Mutational analysis of a nanobody modelled against a CopG family protein

The target was a ribbon-helix-helix protein of the CopG family from Pseudomonadota, and the sequence used may represent only one domain of it. Its site combined a set of β-strands, the adjoining loops and a helix with acidic residues in and just beyond it.

Target sequence: MHFVAVIDKEPGSAFGIRFPEAPGCFSAADSFEDILPNAVEALALYFEDGEEAEPRGLEAVREEVAQDVAAGAFLMLVPHVPERRRTVRVNLSLDKGLLDTLDEAARMRGMTRSAFVARAAAREIRDPAG

Starting nanobody, 124 residues: QVQLQESGGGLVQTGGSLRLSCKASGRSSDIYFTAWSRQAPGKQREFVASINRDGTRTYYSGSVKGRFTVSRDNAKETVYLQMNDLKPEDSAVYYCAASDSRHFAATRRGANYWGRGTQVTVSS

Folding the sequences together gives this model.
Amino acid sequence: MHFVAVIDKEPGSAFGIRFPEAPGCFSAADSFEDILPNAVEALALYFEDGEEAEPRGLEAVREEVAQDVAAGAFLMLVPHVPERRRTVRVNLSLDKGLLDTLDEAARMRGMTRSAFVARAAAREIRDPAG
Amino acid sequence: QVQLQESGGGLVQTGGSLRLSCKASGRSSDIYFTAWSRQAPGKQREFVASINRDGTRTYYSGSVKGRFTVSRDNAKETVYLQMNDLKPEDSAVYYCAASDSRHFAATRRGANYWGRGTQVTVSS
Repeated sequence: MHFVAVIDKEPGSAFGIRFPEAPGCFSAADSFEDILPNAVEALALYFEDGEEAEPRGLEAVREEVAQDVAAGAFLMLVPHVPERRRTVRVNLSLDKGLLDTLDEAARMRGMTRSAFVARAAAREIRDPAG
Repeated sequence: QVQLQESGGGLVQTGGSLRLSCKASGRSSDIYFTAWSRQAPGKQREFVASINRDGTRTYYSGSVKGRFTVSRDNAKETVYLQMNDLKPEDSAVYYCAASDSRHFAATRRGANYWGRGTQVTVSS
């Protein structure tokens, strides 16, 4: 299923990301390339706690936010695949150089940071001999 | 660690105004988003308003848009919720929540830090 993100940018600020169909879900991106991955991660976080929201459709949302669009915001369809797995939020302290390299590798593969870390961890658990 | 403390709740008449404060302490410079949520008895917690770190973006639920204003004072490490034209349905415990991530959901697990809440009661 897909939810509509409203993307705006003020001079000197990051892109703002919000979801009219999922109130209380929002994100930000420092670059255009980060908008979609960050939006996907924010939706995953929103639904992790069993929140229920249904897409209303692009036309309905566009009409709802017409003034924002007229002021320069744009819309993006953001996929969400409902998952039955339990995801736990964790905070990690990592070397900055490693984190930067990890984020770059994830972006090149079209993956979120969390997806990349989970995949890499699962691989190491299955086959640590590398 | 970050601690959040809400204040400013109380009893107010319909049509009245109230200002809530959420003071952050500890490693509060790591906070990226701060939000207000509320929960009335027997109801699910709902998003009210949020503000980003530099104050350039504010977001509101449809039920409060036009009546509530979220703002921040970085020197005092405090986020405010100005509530005008209060209605009985605004009665709830109001919670401050915060995240040190660029991804935020004003849900139980979607925020890193939560305050203890402050009661707002709007009488007819």

Residues are numbered sequentially along each chain, without an antibody numbering scheme. All structures and effects on binding were predicted by a model, and experiments might show otherwise.

At the start, the nanobody's third binding loop (CDR3) ran alongside the target strand bearing Phe26, making backbone hydrogen bonds to target Gly24, Phe26 and Ala28 before crossing the helix to Asp49. CDR1, CDR2 and framework Phe47 gathered around target Phe26, with CDR2 also reaching Asp8. At each step, a script mutated the best design so far, called the parent, and the variant was compared with it.

The first step changed Ala106 to Thr and Asn112 to Ser, both in CDR3, and left predicted binding about the same. Residue 106 kept its hydrogen bond to target Gly24, a backbone interaction that needs no particular side chain. Asn112 had only grazed target Arg89 and Asn91, and serine made no stable contact. Binder Ala105 lost its packing against target Leu45, with little apparent cost. The starting design remained the parent.

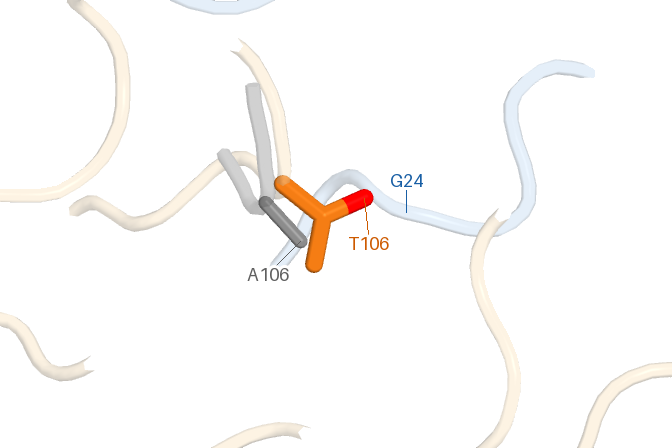
Ala106 to Thr beside target Gly24, with the old side chain in gray, the new one in orange and target residues in blue. Here and below, any dashes link polar atoms that lie close in one sampled model; the text goes by what most predictions agree on, which may be fewer bonds.

Changing His103 to Asn in CDR3 was predicted to boost binding. Histidine had hydrogen-bonded to target Ser27 and rested against Asn38, Glu41 and Ala42 of the helix. Asparagine kept the Ser27 bond and the Ala42 contact while adding a hydrogen bond to Glu41, so its small amide probably suited the polar gap between strand and helix. Binder Arg108 also gained a salt bridge to target Asp49. This variant became the parent.

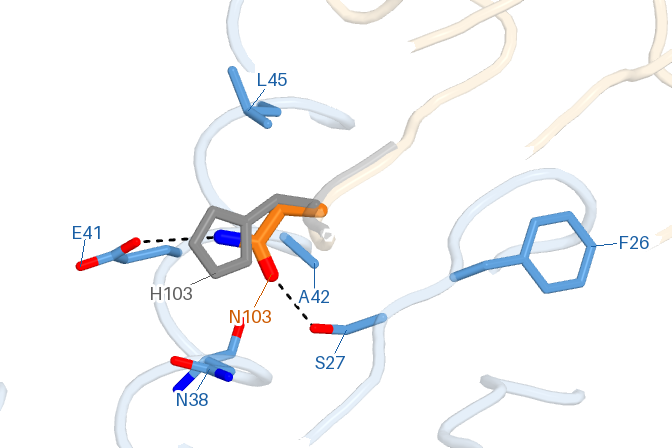
His103 to Asn among target residues including Ser27, Asn38, Glu41 and Ala42.

Next came Tyr59 to Phe in CDR2 and Phe104 to Gly in CDR3, a pair that scored far below the parent. The variant could not be placed on the target with confidence. Both original rings had packed against target Phe26, with Tyr59 also touching Arg18 and the Phe104 backbone pairing with the target strand. Glycine removes a ring and loosens the backbone, which made it the likelier cause, although the two effects were not separated. The pair was discarded.

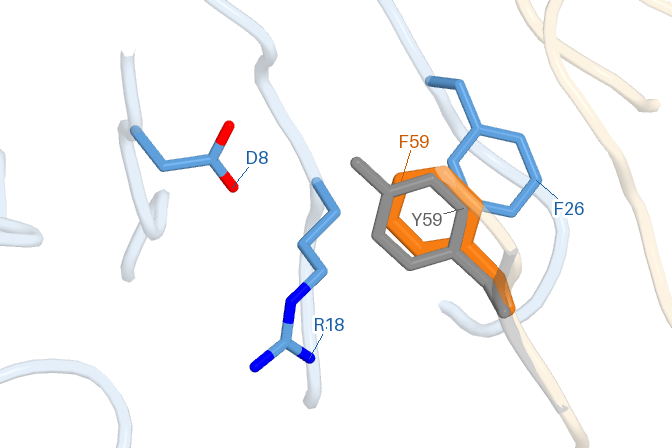
Tyr59 to Phe, laid onto the parent's pose, with target Asp8, Arg18 and Phe26.

With Phe33 changed to Trp in CDR1, the modelled interaction became stronger. Phenylalanine had touched target Phe26 and Ser27, whereas tryptophan touched only Phe26. The gains appeared elsewhere: binder Tyr59 formed hydrogen bonds to target Asp8 and the Ile17 backbone, and binder Ala106 packed against Gly24, though the Arg108 salt bridge was lost. The larger ring may have seated the neighbouring loops more favourably. Trp33 was carried forward.

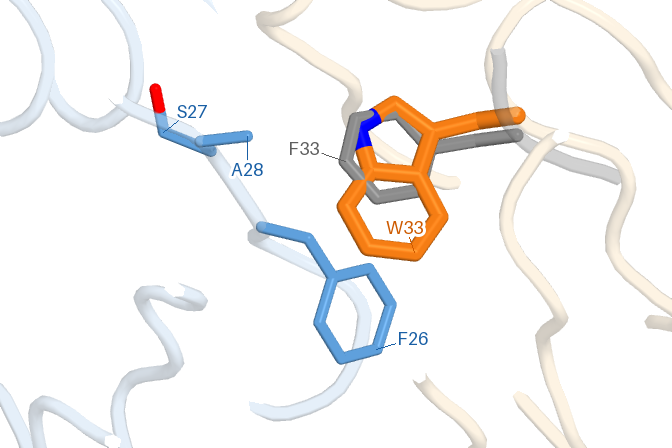
Phe33 to Trp next to target Phe26, Ser27 and Ala28.

Mutating Tyr59 to Asp while reverting Asn103 to His was expected to reduce affinity sharply. Aspartate still touched target Phe26 but lost the Arg18 packing and the bonds to Asp8 and Ile17, and it brought a negative charge towards Asp8. Histidine gave up the Glu41 hydrogen bond for one to the target's Asn38 backbone. Binder Tyr32 and Arg102 also stopped packing on Ala28. Since histidine had already been the less favoured residue at 103, both mutations plausibly contributed, and neither was kept.

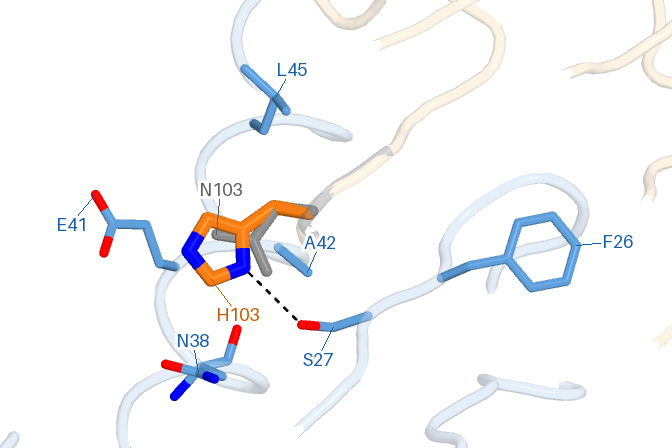
Asn103 to His with target residues including Ser27, Asn38, Glu41 and Ala42.

Arg109 to Trp, in CDR3, gave a poorer predicted binder. Arginine had met target Asp49 through packing, a salt bridge and a backbone hydrogen bond. Tryptophan retained only the packing, and binder Thr107 lost its own bond to Asp49. A bulky, uncharged ring seemed ill suited to this acidic loop, and the parent stood.

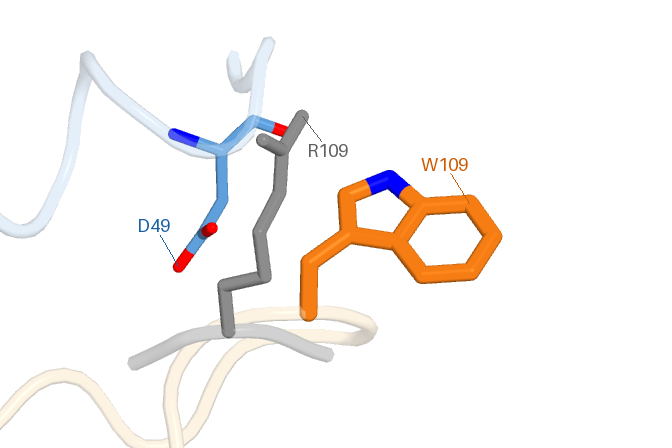
Arg109 to Trp at target Asp49, with the parent laid onto the variant's pose.

The single mutation Tyr59 to Ile was predicted to diminish binding and was not retained. Isoleucine touched target Phe26 but lost the Arg18 contact and the hydrogen bonds to Asp8 and Ile17. A new bond from the binder's Arg102 backbone to Ser27 did not compensate. Hydrophobic character alone appeared insufficient at position 59, probably because a short, branched side chain could not span the strands.

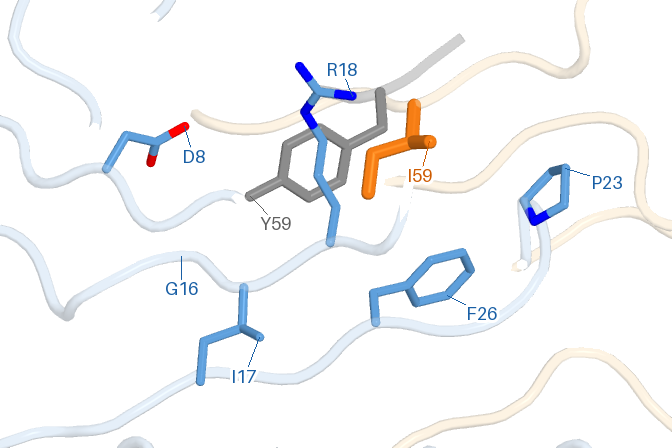
Tyr59 to Ile over target residues including Asp8, Ile17, Arg18 and Phe26.

In the following step, Arg57 to Leu in CDR2 was expected to enhance affinity. Arginine had made a salt bridge to target Asp8, hydrogen bonds to Ser13 and the backbones of Asp8 and Ala14, and packing contacts with Asp8, Lys9, Glu10 and Gly16. Leucine touched only Gly16. However, binder Tyr59 now reached Gly16 too, and Trp33 gained contact with Ser27, as did the Arg102 backbone. Exposed polar contacts often yield little once the cost of displacing water is paid, and leucine may have fitted better over the flat surface left by glycine. The variant became the parent.

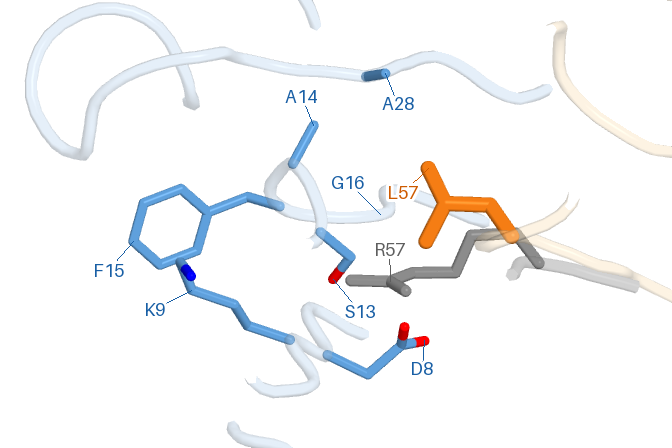
Arg57 to Leu near target residues including Asp8, Ser13, Ala14 and Gly16.

When Tyr32 to Met in CDR1 was combined with Ala105 to Val in CDR3, the modelled interaction became much weaker. Methionine lost the contact that tyrosine had made with target Ala28, while valine touched Leu45 and Tyr46 just as alanine had. Binder Arg102 gained interactions with Asn38 and Glu41 of the helix, but Trp33 left Ser27, and Tyr59 left Gly16 and Ile17. Loss of the ring, crowding by valine or both may have shifted the nanobody. Neither mutation was adopted.

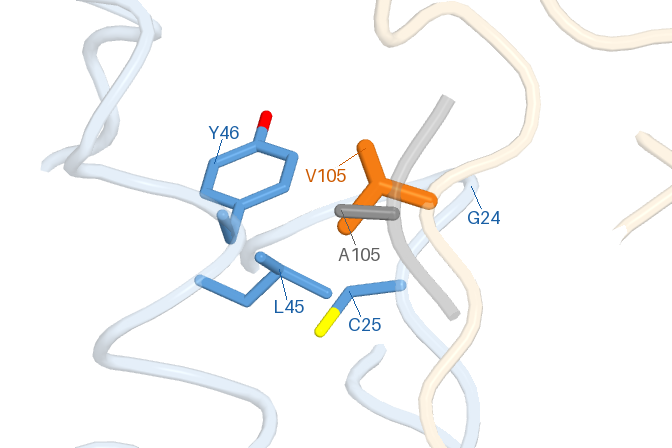
Ala105 to Val with target Gly24, Cys25, Leu45 and Tyr46.

Tyr32 to Phe, made alone, scored below the parent and was dropped. The ring still packed on target Ala28, but binder Arg102 lost both its packing and its backbone hydrogen bond there. The tyrosine hydroxyl had no evident bond to the target, so any role it played was probably indirect, perhaps in positioning CDR3.

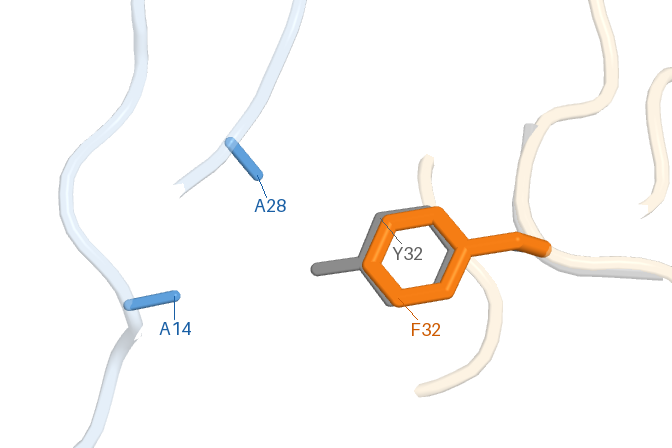
Tyr32 to Phe near target Ala14 and Ala28.

Together, Leu57 to Phe and Arg109 to Ser had no appreciable effect on predicted affinity. Phenylalanine spread beyond target Gly16 onto Asp8, Ala14 and Phe15, while binder Tyr59 lost Gly16 and Ile17. Serine gave up arginine's salt bridges to target Glu48 and Asp49, but hydrogen-bonded to Asp49 through both side chain and backbone. A small polar residue may therefore suffice at 109, although opposing effects could have cancelled. The parent was unchanged.

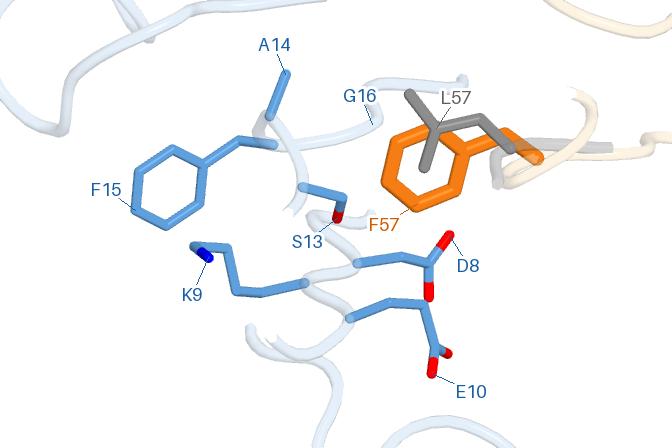
Leu57 to Phe beside target residues including Asp8, Ala14, Phe15 and Gly16.

Phe104 to His likewise scored about level with the parent and was not taken up. Histidine preserved both the backbone hydrogen bond and the packing with target Phe26. Set against the earlier glycine variant, this suggested that a flat ring mattered more here than strong hydrophobicity.

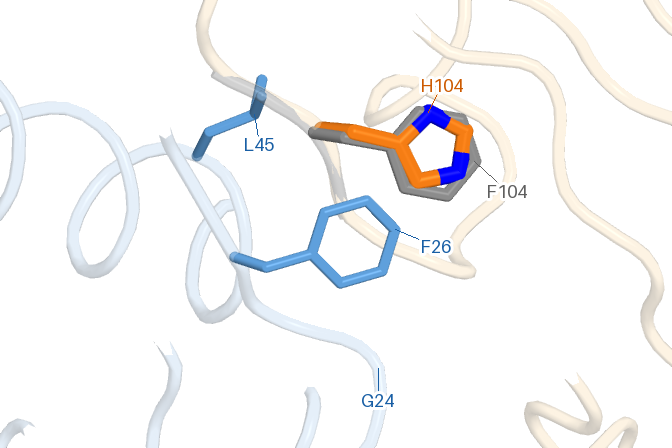
Phe104 to His with target Gly24, Phe26 and Leu45.

Two CDR2 mutations, Ser50 to Thr and Tyr59 to Trp, left the modelled interaction essentially as strong as before. Threonine touched target Phe26 as serine had. Tryptophan lacked tyrosine's hydrogen bonds but covered target Gly16, Ile17, Arg18 and Phe26. Broad aromatic coverage, which neither isoleucine nor aspartate could offer, apparently made up for those bonds. The parent was retained.

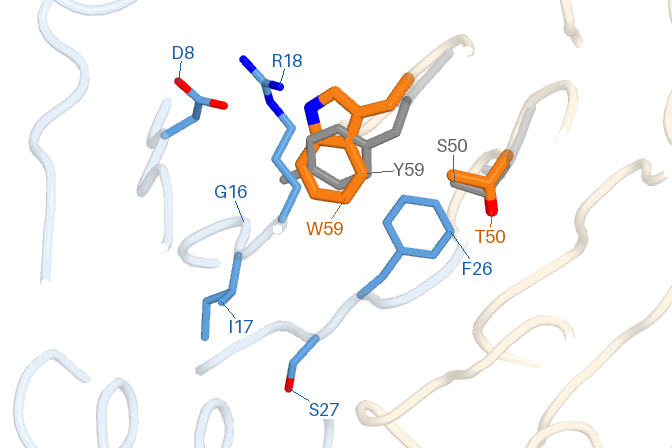
Ser50 to Thr and Tyr59 to Trp over target residues including Gly16, Ile17, Arg18 and Phe26.

The variant carrying Tyr32 to Glu in CDR1 and Arg102 to Tyr in CDR3 was a poorer predicted binder. Glutamate made no lasting contact with the target. Tyr102 packed on target Ala28 and Asp30 and hydrogen-bonded to Asp30, but lacked arginine's salt bridge there and its backbone bonds to Ser27 and Ala28. Removing a positive charge and adding a negative one probably suited this acidic surface badly, though the individual costs were unresolved. Both were set aside.

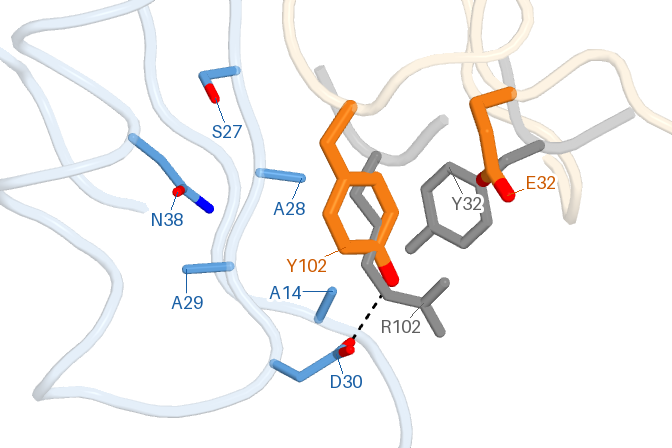
Tyr32 to Glu and Arg102 to Tyr near target residues including Ser27, Ala28 and Asp30.

Thr58 to Ile in CDR2, together with Ala106 to Leu in CDR3, was predicted to boost binding. Residue 58 had no stable target contact before or after, and leucine kept alanine's backbone bond and packing with target Gly24. Nearby, binder Thr107 exchanged its hydrogen bond to Asp49 for one to the Leu45 backbone and packed on Tyr46, while Arg108 regained its salt bridge to Asp49. Framework Phe47 lost contact with Pro23. CDR3 may have settled better against the helix, but neither mutation could be credited alone. Both were kept.

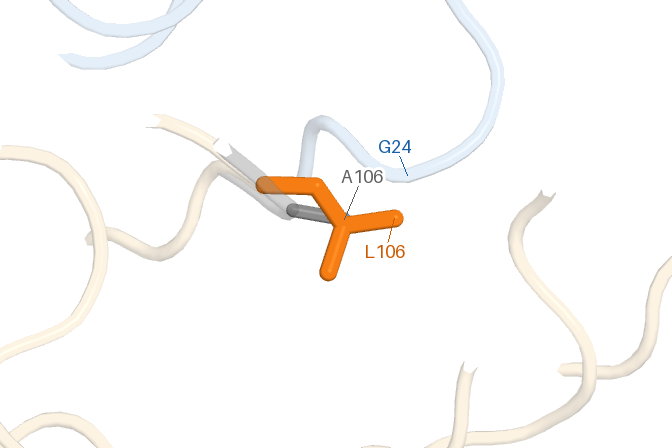
Ala106 to Leu beside target Gly24.

This variant was the best design overall, combining Phe33 to Trp, Arg57 to Leu, Thr58 to Ile, His103 to Asn and Ala106 to Leu. It scored far above the starting nanobody, and its interface was predicted with confidence.

Final sequence: QVQLQESGGGLVQTGGSLRLSCKASGRSSDIYWTAWSRQAPGKQREFVASINRDGTLIYYSGSVKGRFTVSRDNAKETVYLQMNDLKPEDSAVYYCAASDSRNFALTRRGANYWGRGTQVTVSS

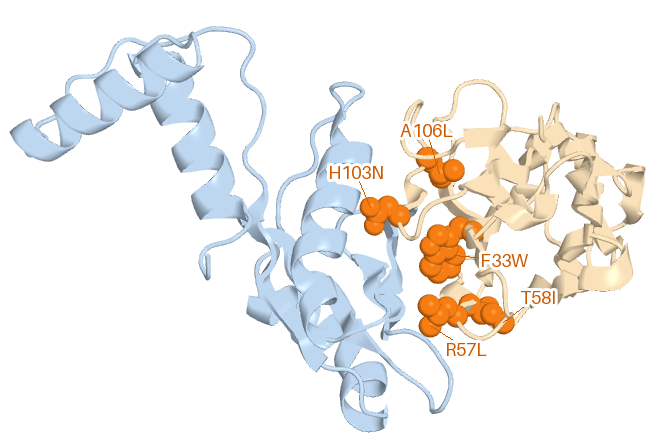
The final complex, with the target in pale blue, the nanobody in pale orange and side chains differing from the start as orange spheres.

The predictions favoured a binder that paired its CDR3 backbone with target Gly24, Phe26 and Ala28 and surrounded Phe26 with rings: tryptophan at binder position 33, phenylalanine or histidine at 104, and tyrosine, or possibly tryptophan, at 59. They preferred tyrosine at 32 beside target Ala28, leucine over arginine at 57 above Gly16, and asparagine at 103 to link Ser27 with Glu41. The best design also kept a small alanine at 105 against the helix, carried Ile58 and Leu106 as a pair, and placed Arg102, Arg108 and Arg109 by target Asp30, Asp49 and Glu48, respectively. The models argued against a short side chain at 59, tryptophan at 109 and replacement of Tyr32. Less certainly, because they appeared only in paired mutations, they disfavoured glycine at 104, valine at 105, tyrosine at 102 and new acidic residues facing this already acidic site.